Substitutions in a helical minibinder against ribonuclease H

This site on ribonuclease H from Nitrososphaerota mixes leucines, prolines and a tyrosine with acidic and basic side chains, spread over helix, strand and loop. A binder has to fit that uneven surface while compensating for any water it strips from polar groups.

Target sequence: MSNTAAVVEVYFDGLCLPKNPGGIACYAYVIKEKGGRLLHSGSGVAAEPSAQSTNNVAEYTALIKALEWLDENGYTSHWVEVKGDSQLVVKQMNGEFRVKNKQIIPLFQKAALLRRKFRDISIAWVPREQNSEADKLSERAYNNALLENPGLLDMIK

Starting binder, 79 residues: MVLSEARIEQNAKAFTDEVDYQRKEIGLSPDEEKLAEKVLELIRQTRASTSLDEKNELIHEAMRLLVKLFKAVQRRLNQ

Modelled complex:
Amino acid sequence: MSNTAAVVEVYFDGLCLPKNPGGIACYAYVIKEKGGRLLHSGSGVAAEPSAQSTNNVAEYTALIKALEWLDENGYTSHWVEVKGDSQLVVKQMNGEFRVKNKQIIPLFQKAALLRRKFRDISIAWVPREQNSEADKLSERAYNNALLENPGLLDMIK
Amino acid sequence: MVLSEARIEQNAKAFTDEVDYQRKEIGLSPDEEKLAEKVLELIRQTRASTSLDEKNELIHEAMRLLVKLFKAVQRRLNQ
Repeated sequence: MSNTAAVVEVYFDGLCLPKNPGGIACYAYVIKEKGGRLLHSGSGVAAEPSAQSTNNVAEYTALIKALEWLDENGYTSHWVEVKGDSQLVVKQMNGEFRVKNKQIIPLFQKAALLRRKFRDISIAWVPREQNSEADKLSERAYNNALLENPGLLDMIK
Repeated sequence: MVLSEARIEQNAKAFTDEVDYQRKEIGLSPDEEKLAEKVLELIRQTRASTSLDEKNELIHEAMRLLVKLFKAVQRRLNQ
């Protein structure tokens, strides 16, 4: 049981509130076995308020951190299905959209390099309703960031 | 997270200022205005409470509704 060919699902999400760009950007990801058993989840602040803080930065941060965890924990030989509700990120990762934004290019390159470590990996779009666990975790990270530092809101105005 | 009295008041001020900003500078739909009113009512209840535990429950809920307001506004504006 230490190593199986079991299918692993990843759900990722990012948000940037109350402005995009410019808000507090938060990420989350959920990693499960096919059939629903939770292996790991993570969440946090992707970026504090600035012109470079965007929901896409948060989405890429979530994706990168999920792939890093899988790599570090021996899942690169598993069948990995990555799912998110960002059409932009999914299409960029699949070569359907060109990445031109200077803030996103280094994140895209890092994600693409990580993806190459995986033997069998797919990245697909899902509707928001099918991404609810990751969505709730990114919101929870946002809630915690505000409670810890309400002064972040003043930075956004 | 359990907040001190001082931190609760800091949050109450920041959340009130943010609701005022959203109303004044962004503009709220009728449903969004109902959320804003609930946030402000929870803050009023927080300040009126004499129980630190109750203050914590109320300010946490006010923050949760404020974030729900942020998401509603962003969804309406396609952000």

Every structure here is modelled, and every verdict on binding is a prediction drawn from it rather than a measurement. The binder meets the target mainly through its first and third helices. Each candidate makes one substitution in the incumbent, the best binder so far.

1. As a result of His60Lys, predicted affinity is essentially neither gained nor lost. On binder helix 3, either side chain rests against target Leu147, so lysine's methylene groups can presumably stand in for the ring. The starting design remains the incumbent.

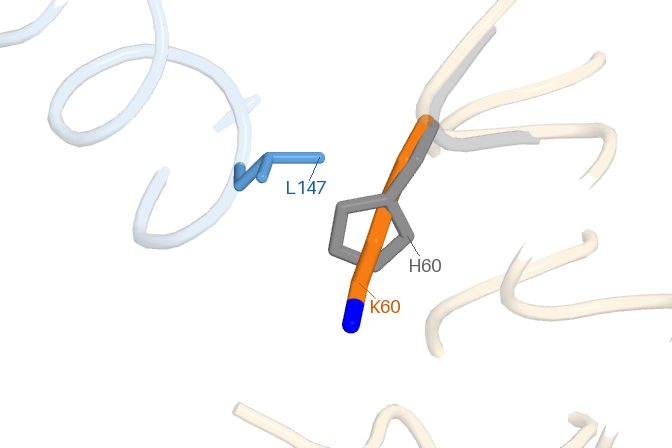
His60Lys beside target Leu147, with the old side chain gray, the new one orange and the target blue. Dashes in these pictures mark polar contacts in a single prediction; the text counts only contacts that most of the models share.

2. With Glu18Asp, the binder is predicted to bind far less tightly. The helix 1 glutamate lies against target Leu153 and forms a salt bridge with target Lys157. Aspartate, one methylene shorter, only grazes the leucine and loses the bridge. Either loss could be responsible on this evidence, and glutamate stays.

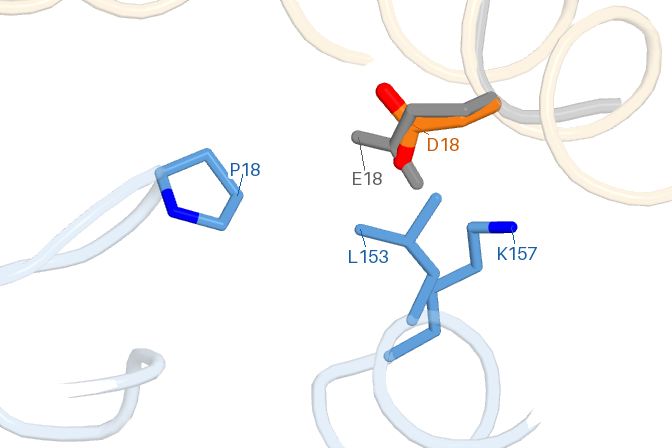
Glu18Asp with target Pro18, Leu153 and Lys157.

3. For Ala14Lys, the prediction is reduced binding. The helix 1 alanine touches target Pro150; lysine keeps that contact and adds a salt bridge to target Asp154. The new pairing may not repay the cost of ordering and partly desolvating a long, charged side chain. Alanine is retained.

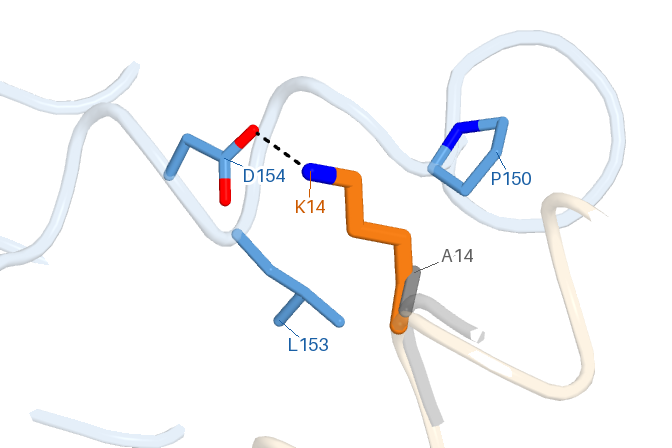
Ala14Lys with target Pro150, Leu153 and Asp154.

4. Phe70Tyr is expected to render the binder much less potent at binding than the incumbent. From helix 3, phenylalanine nestles among target Leu17, Pro18, Tyr142 and Leu153. Tyrosine loses the last of these, and binder Gln74 stops packing against target Leu17. The hydroxyl probably suits this largely nonpolar patch poorly, and phenylalanine stays.

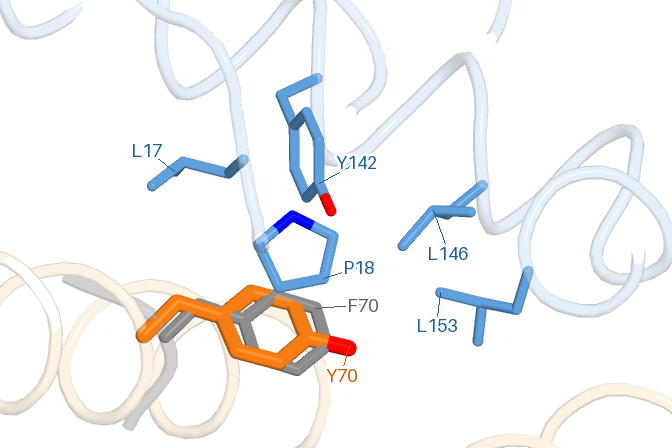
Phe70Tyr among target Leu17, Pro18, Tyr142, Leu146 and Leu153.

5. As a result of Arg75Asn, computed affinity hardly moves. The helix 3 arginine sits near the like charge of target Arg128, whereas asparagine makes no lasting contact. Any repulsion removed was presumably weak, and the incumbent stands.

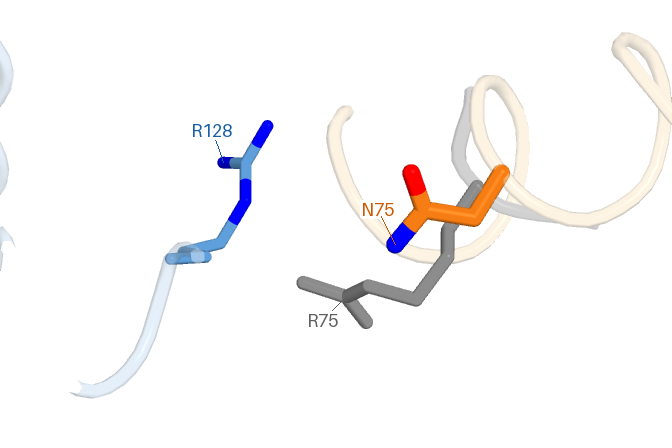
Arg75Asn near target Arg128.

6. With Asn11Ala, the modelled binder appears to bind more tightly. Both residues meet target Pro150 from helix 1, so no new contact explains the gain. A plausible reading is that a methyl group suits the proline ring better than an amide that needs hydrogen-bonding partners. This candidate becomes the incumbent.

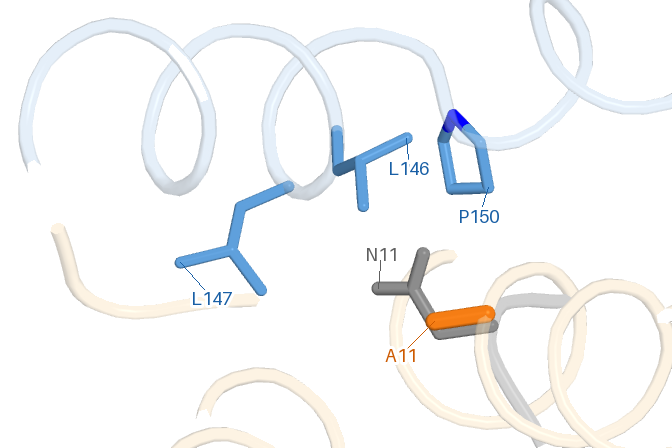
Asn11Ala with target Leu146, Leu147 and Pro150.

7. For Met63Glu, the prediction is little change in binding. Glutamate preserves this helix 3 position's contacts with target Asn143, Leu146 and Leu147, and adds a hydrogen bond to the asparagine. That bond may just offset the cost of placing a charge beside two leucines. The substitution is not carried forward.

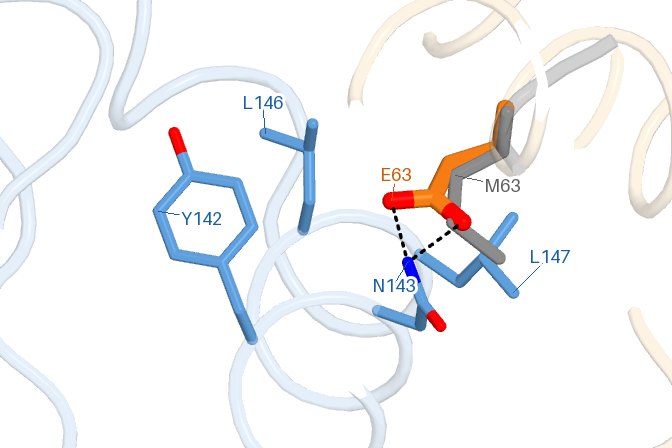
Met63Glu with target Tyr142, Asn143, Leu146 and Leu147.

8. Glu18Asp, now alongside binder Ala11, is predicted to leave binding far weaker than the incumbent's. Again the bridge to target Lys157 disappears, and aspartate merely brushes target Leu153 and Pro18. Binder Ala11 and Ala14 also lose target Pro150, and binder Phe15 loses target Leu153, suggesting that helix 1 sits less snugly. Glutamate stays.

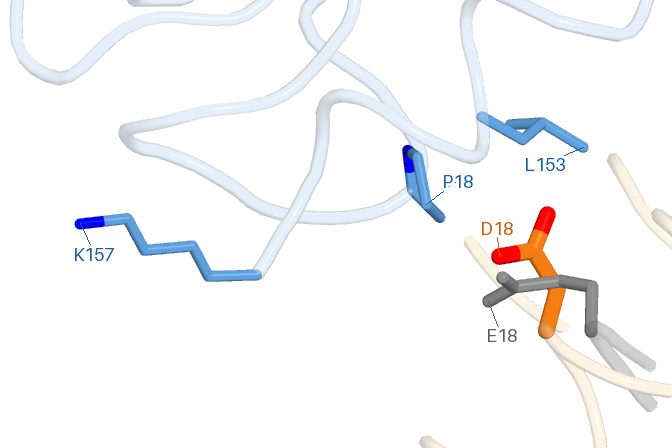
Glu18Asp beside target Pro18, Leu153 and Lys157.

9. As a result of Met63Val, the binder gains predicted affinity. Valine touches the same target residues as methionine: Asn143, Leu146 and Leu147. Elsewhere, binder Met1, Leu3 and Arg7 pick up target Asn144, Leu147 and Pro150, respectively, although binder Ala11 loses that proline. A compact, less flexible hydrophobic side chain may let the surfaces settle together. Val63 joins Ala11 in the incumbent.

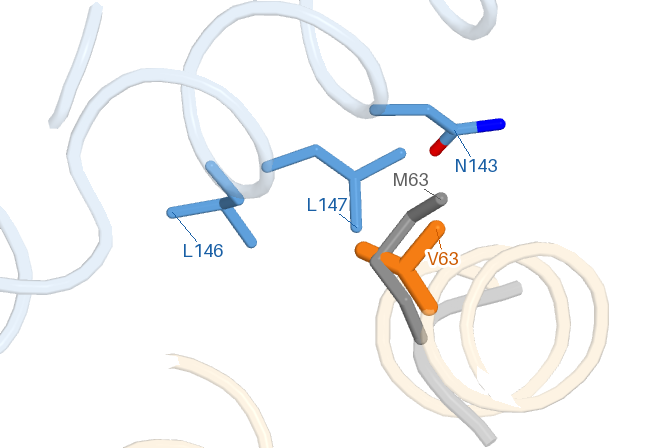
Met63Val with target Asn143, Leu146 and Leu147.

10. With Thr16Ile, the binder is expected to bind about as tightly. Neither side chain at this helix 1 position makes steady contact with the target, which probably explains why added hydrophobicity buys nothing. Threonine is retained.

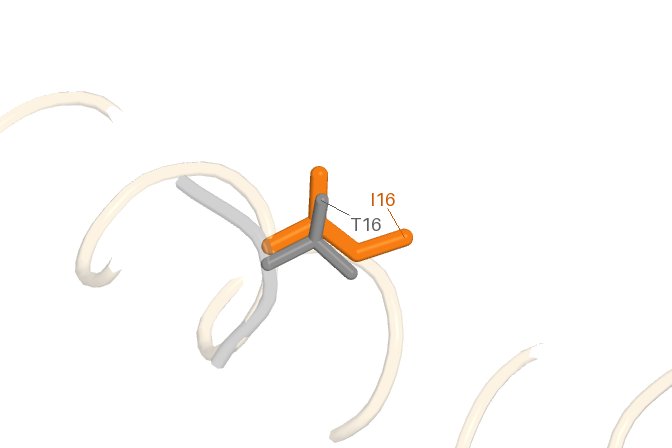
Thr16Ile, with no target residue close enough to be drawn.

11. For Gln74Asp, the prediction is much the same binding. Aspartate on helix 3 still touches target Leu17 but gives up glutamine's hydrogen bond to the backbone of target Cys16. Binder Glu18 and Tyr21 also lose their respective salt bridge and packing with target Lys157. These interactions seem to contribute little on balance, and the incumbent stands.

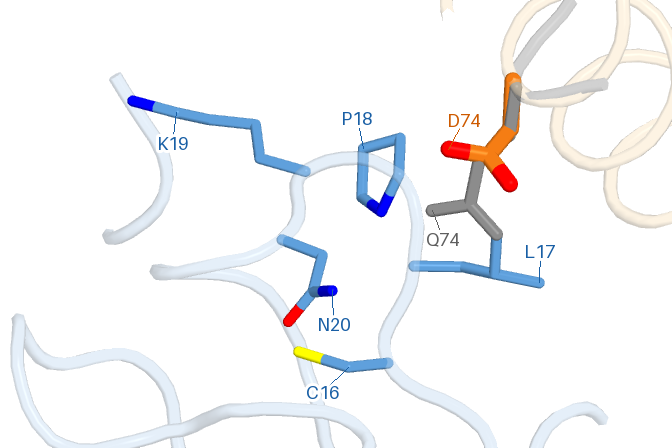
Gln74Asp with target Cys16, Leu17, Pro18, Lys19 and Asn20.

12. Val67Phe is predicted to make the binder more potent at binding than the incumbent. From helix 3, valine reaches only target Tyr142, while phenylalanine also covers target Leu15, Leu17 and Glu139. Binder Lys71 loses its salt bridges to target Asp135 and Glu139, but the broader packing apparently outweighs them. Phe67 is carried forward with Ala11 and Val63.

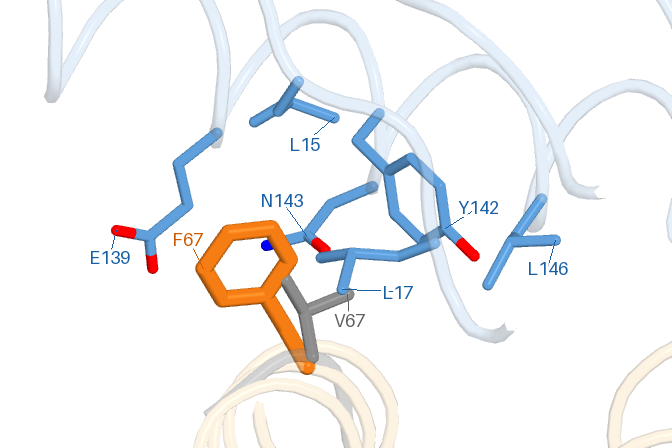
Val67Phe among target Leu15, Leu17, Glu139, Tyr142, Asn143 and Leu146.

13. As a result of Phe67Arg, a great deal of predicted affinity is lost. Arginine still lies against target Glu139 and Tyr142, even forming a salt bridge with the glutamate, but abandons target Leu15 and Leu17. An ion pair seems a poor exchange for covering those leucines. Phenylalanine stays.

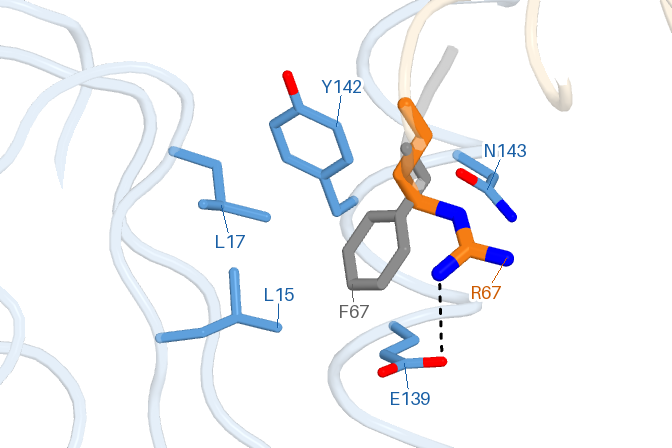
Phe67Arg with target Leu15, Leu17, Glu139, Tyr142 and Asn143.

14. With Ala11Trp, the modelled binder appears to bind less tightly. Tryptophan keeps target Pro150 and reaches target Leu147, but binder Met1, Arg7 and Phe15 lose packing against target Asn144, Glu148 and Leu147, respectively. The bulky indole probably makes room for itself at its neighbours' expense. Alanine is retained.

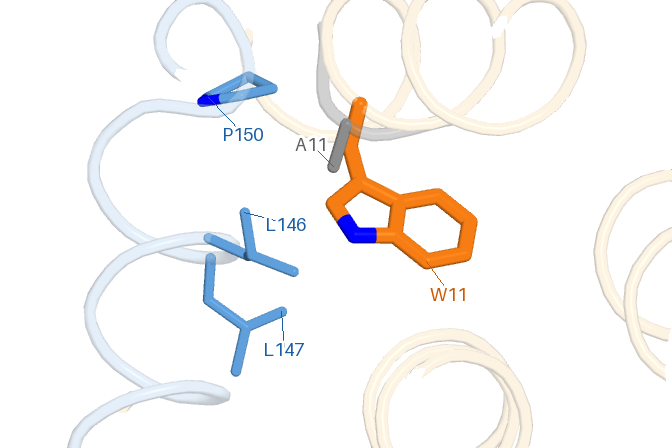
Ala11Trp with target Leu146, Leu147 and Pro150.

15. For Gln10Glu, the prediction is no appreciable effect on binding. The two side chains have nearly the same shape, and both lean on target Pro150 from helix 1, so this contact seems indifferent to the added charge. The incumbent is unchanged.

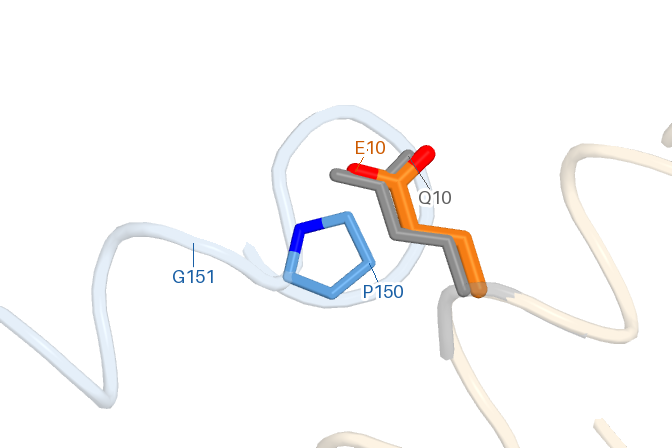
Gln10Glu beside target Pro150 and Gly151.

16. Glu18Val is expected to leave the binder about as potent at binding as the incumbent. Valine cannot form the salt bridge to target Lys157, yet it maintains the packing against target Leu153. Set beside aspartate, which compromises both, this suggests that the leucine contact matters more than the charge. The incumbent keeps glutamate.

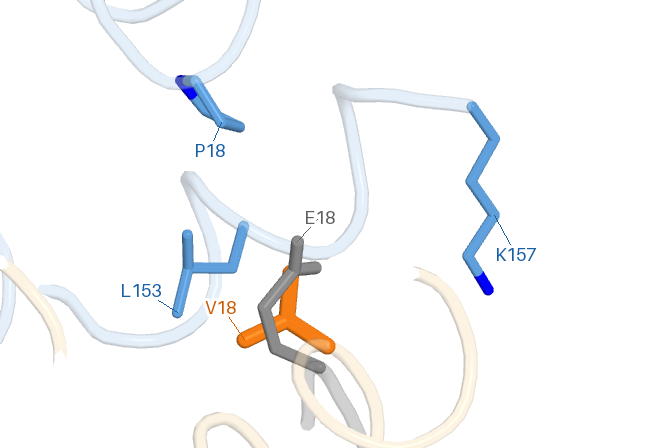
Glu18Val with target Pro18, Leu153 and Lys157.

The best design overall is candidate 12, which combines Asn11Ala, Met63Val and Val67Phe. It is predicted to bind far better than the starting design, and its interface is modelled with confidence.

Final sequence: MVLSEARIEQAAKAFTDEVDYQRKEIGLSPDEEKLAEKVLELIRQTRASTSLDEKNELIHEAVRLLFKLFKAVQRRLNQ

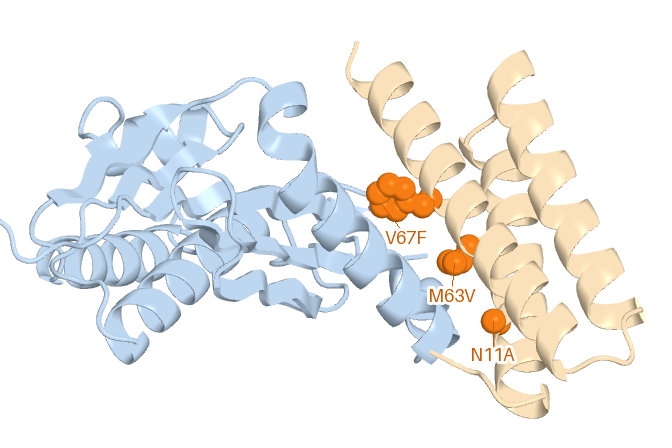
The final complex, with the target pale blue, the binder pale orange and the side chains that differ from the start as orange spheres.

Against this target, the predictions favor well-fitted nonpolar packing. On binder helix 3, that means phenylalanines at 67 and 70, together covering target Leu15, Leu17, Pro18, Tyr142 and Leu153, and a compact valine at 63 against target Leu146 and Leu147. On binder helix 1, they favor small alanines at 11 and 14 against target Pro150, and a side chain at 18 that packs against target Leu153, as glutamate and valine both do. Binder positions 10, 16, 60, 74 and 75 each tolerate the one alternative tried.

The predictions argue against giving the binder aspartate at 18, tyrosine at 70 or arginine at 67 and, less strongly, tryptophan at 11 or lysine at 14. None of the substituted side chains that adds a salt bridge or hydrogen bond improves predicted binding, so shape and hydrophobic coverage appear to come first at this site.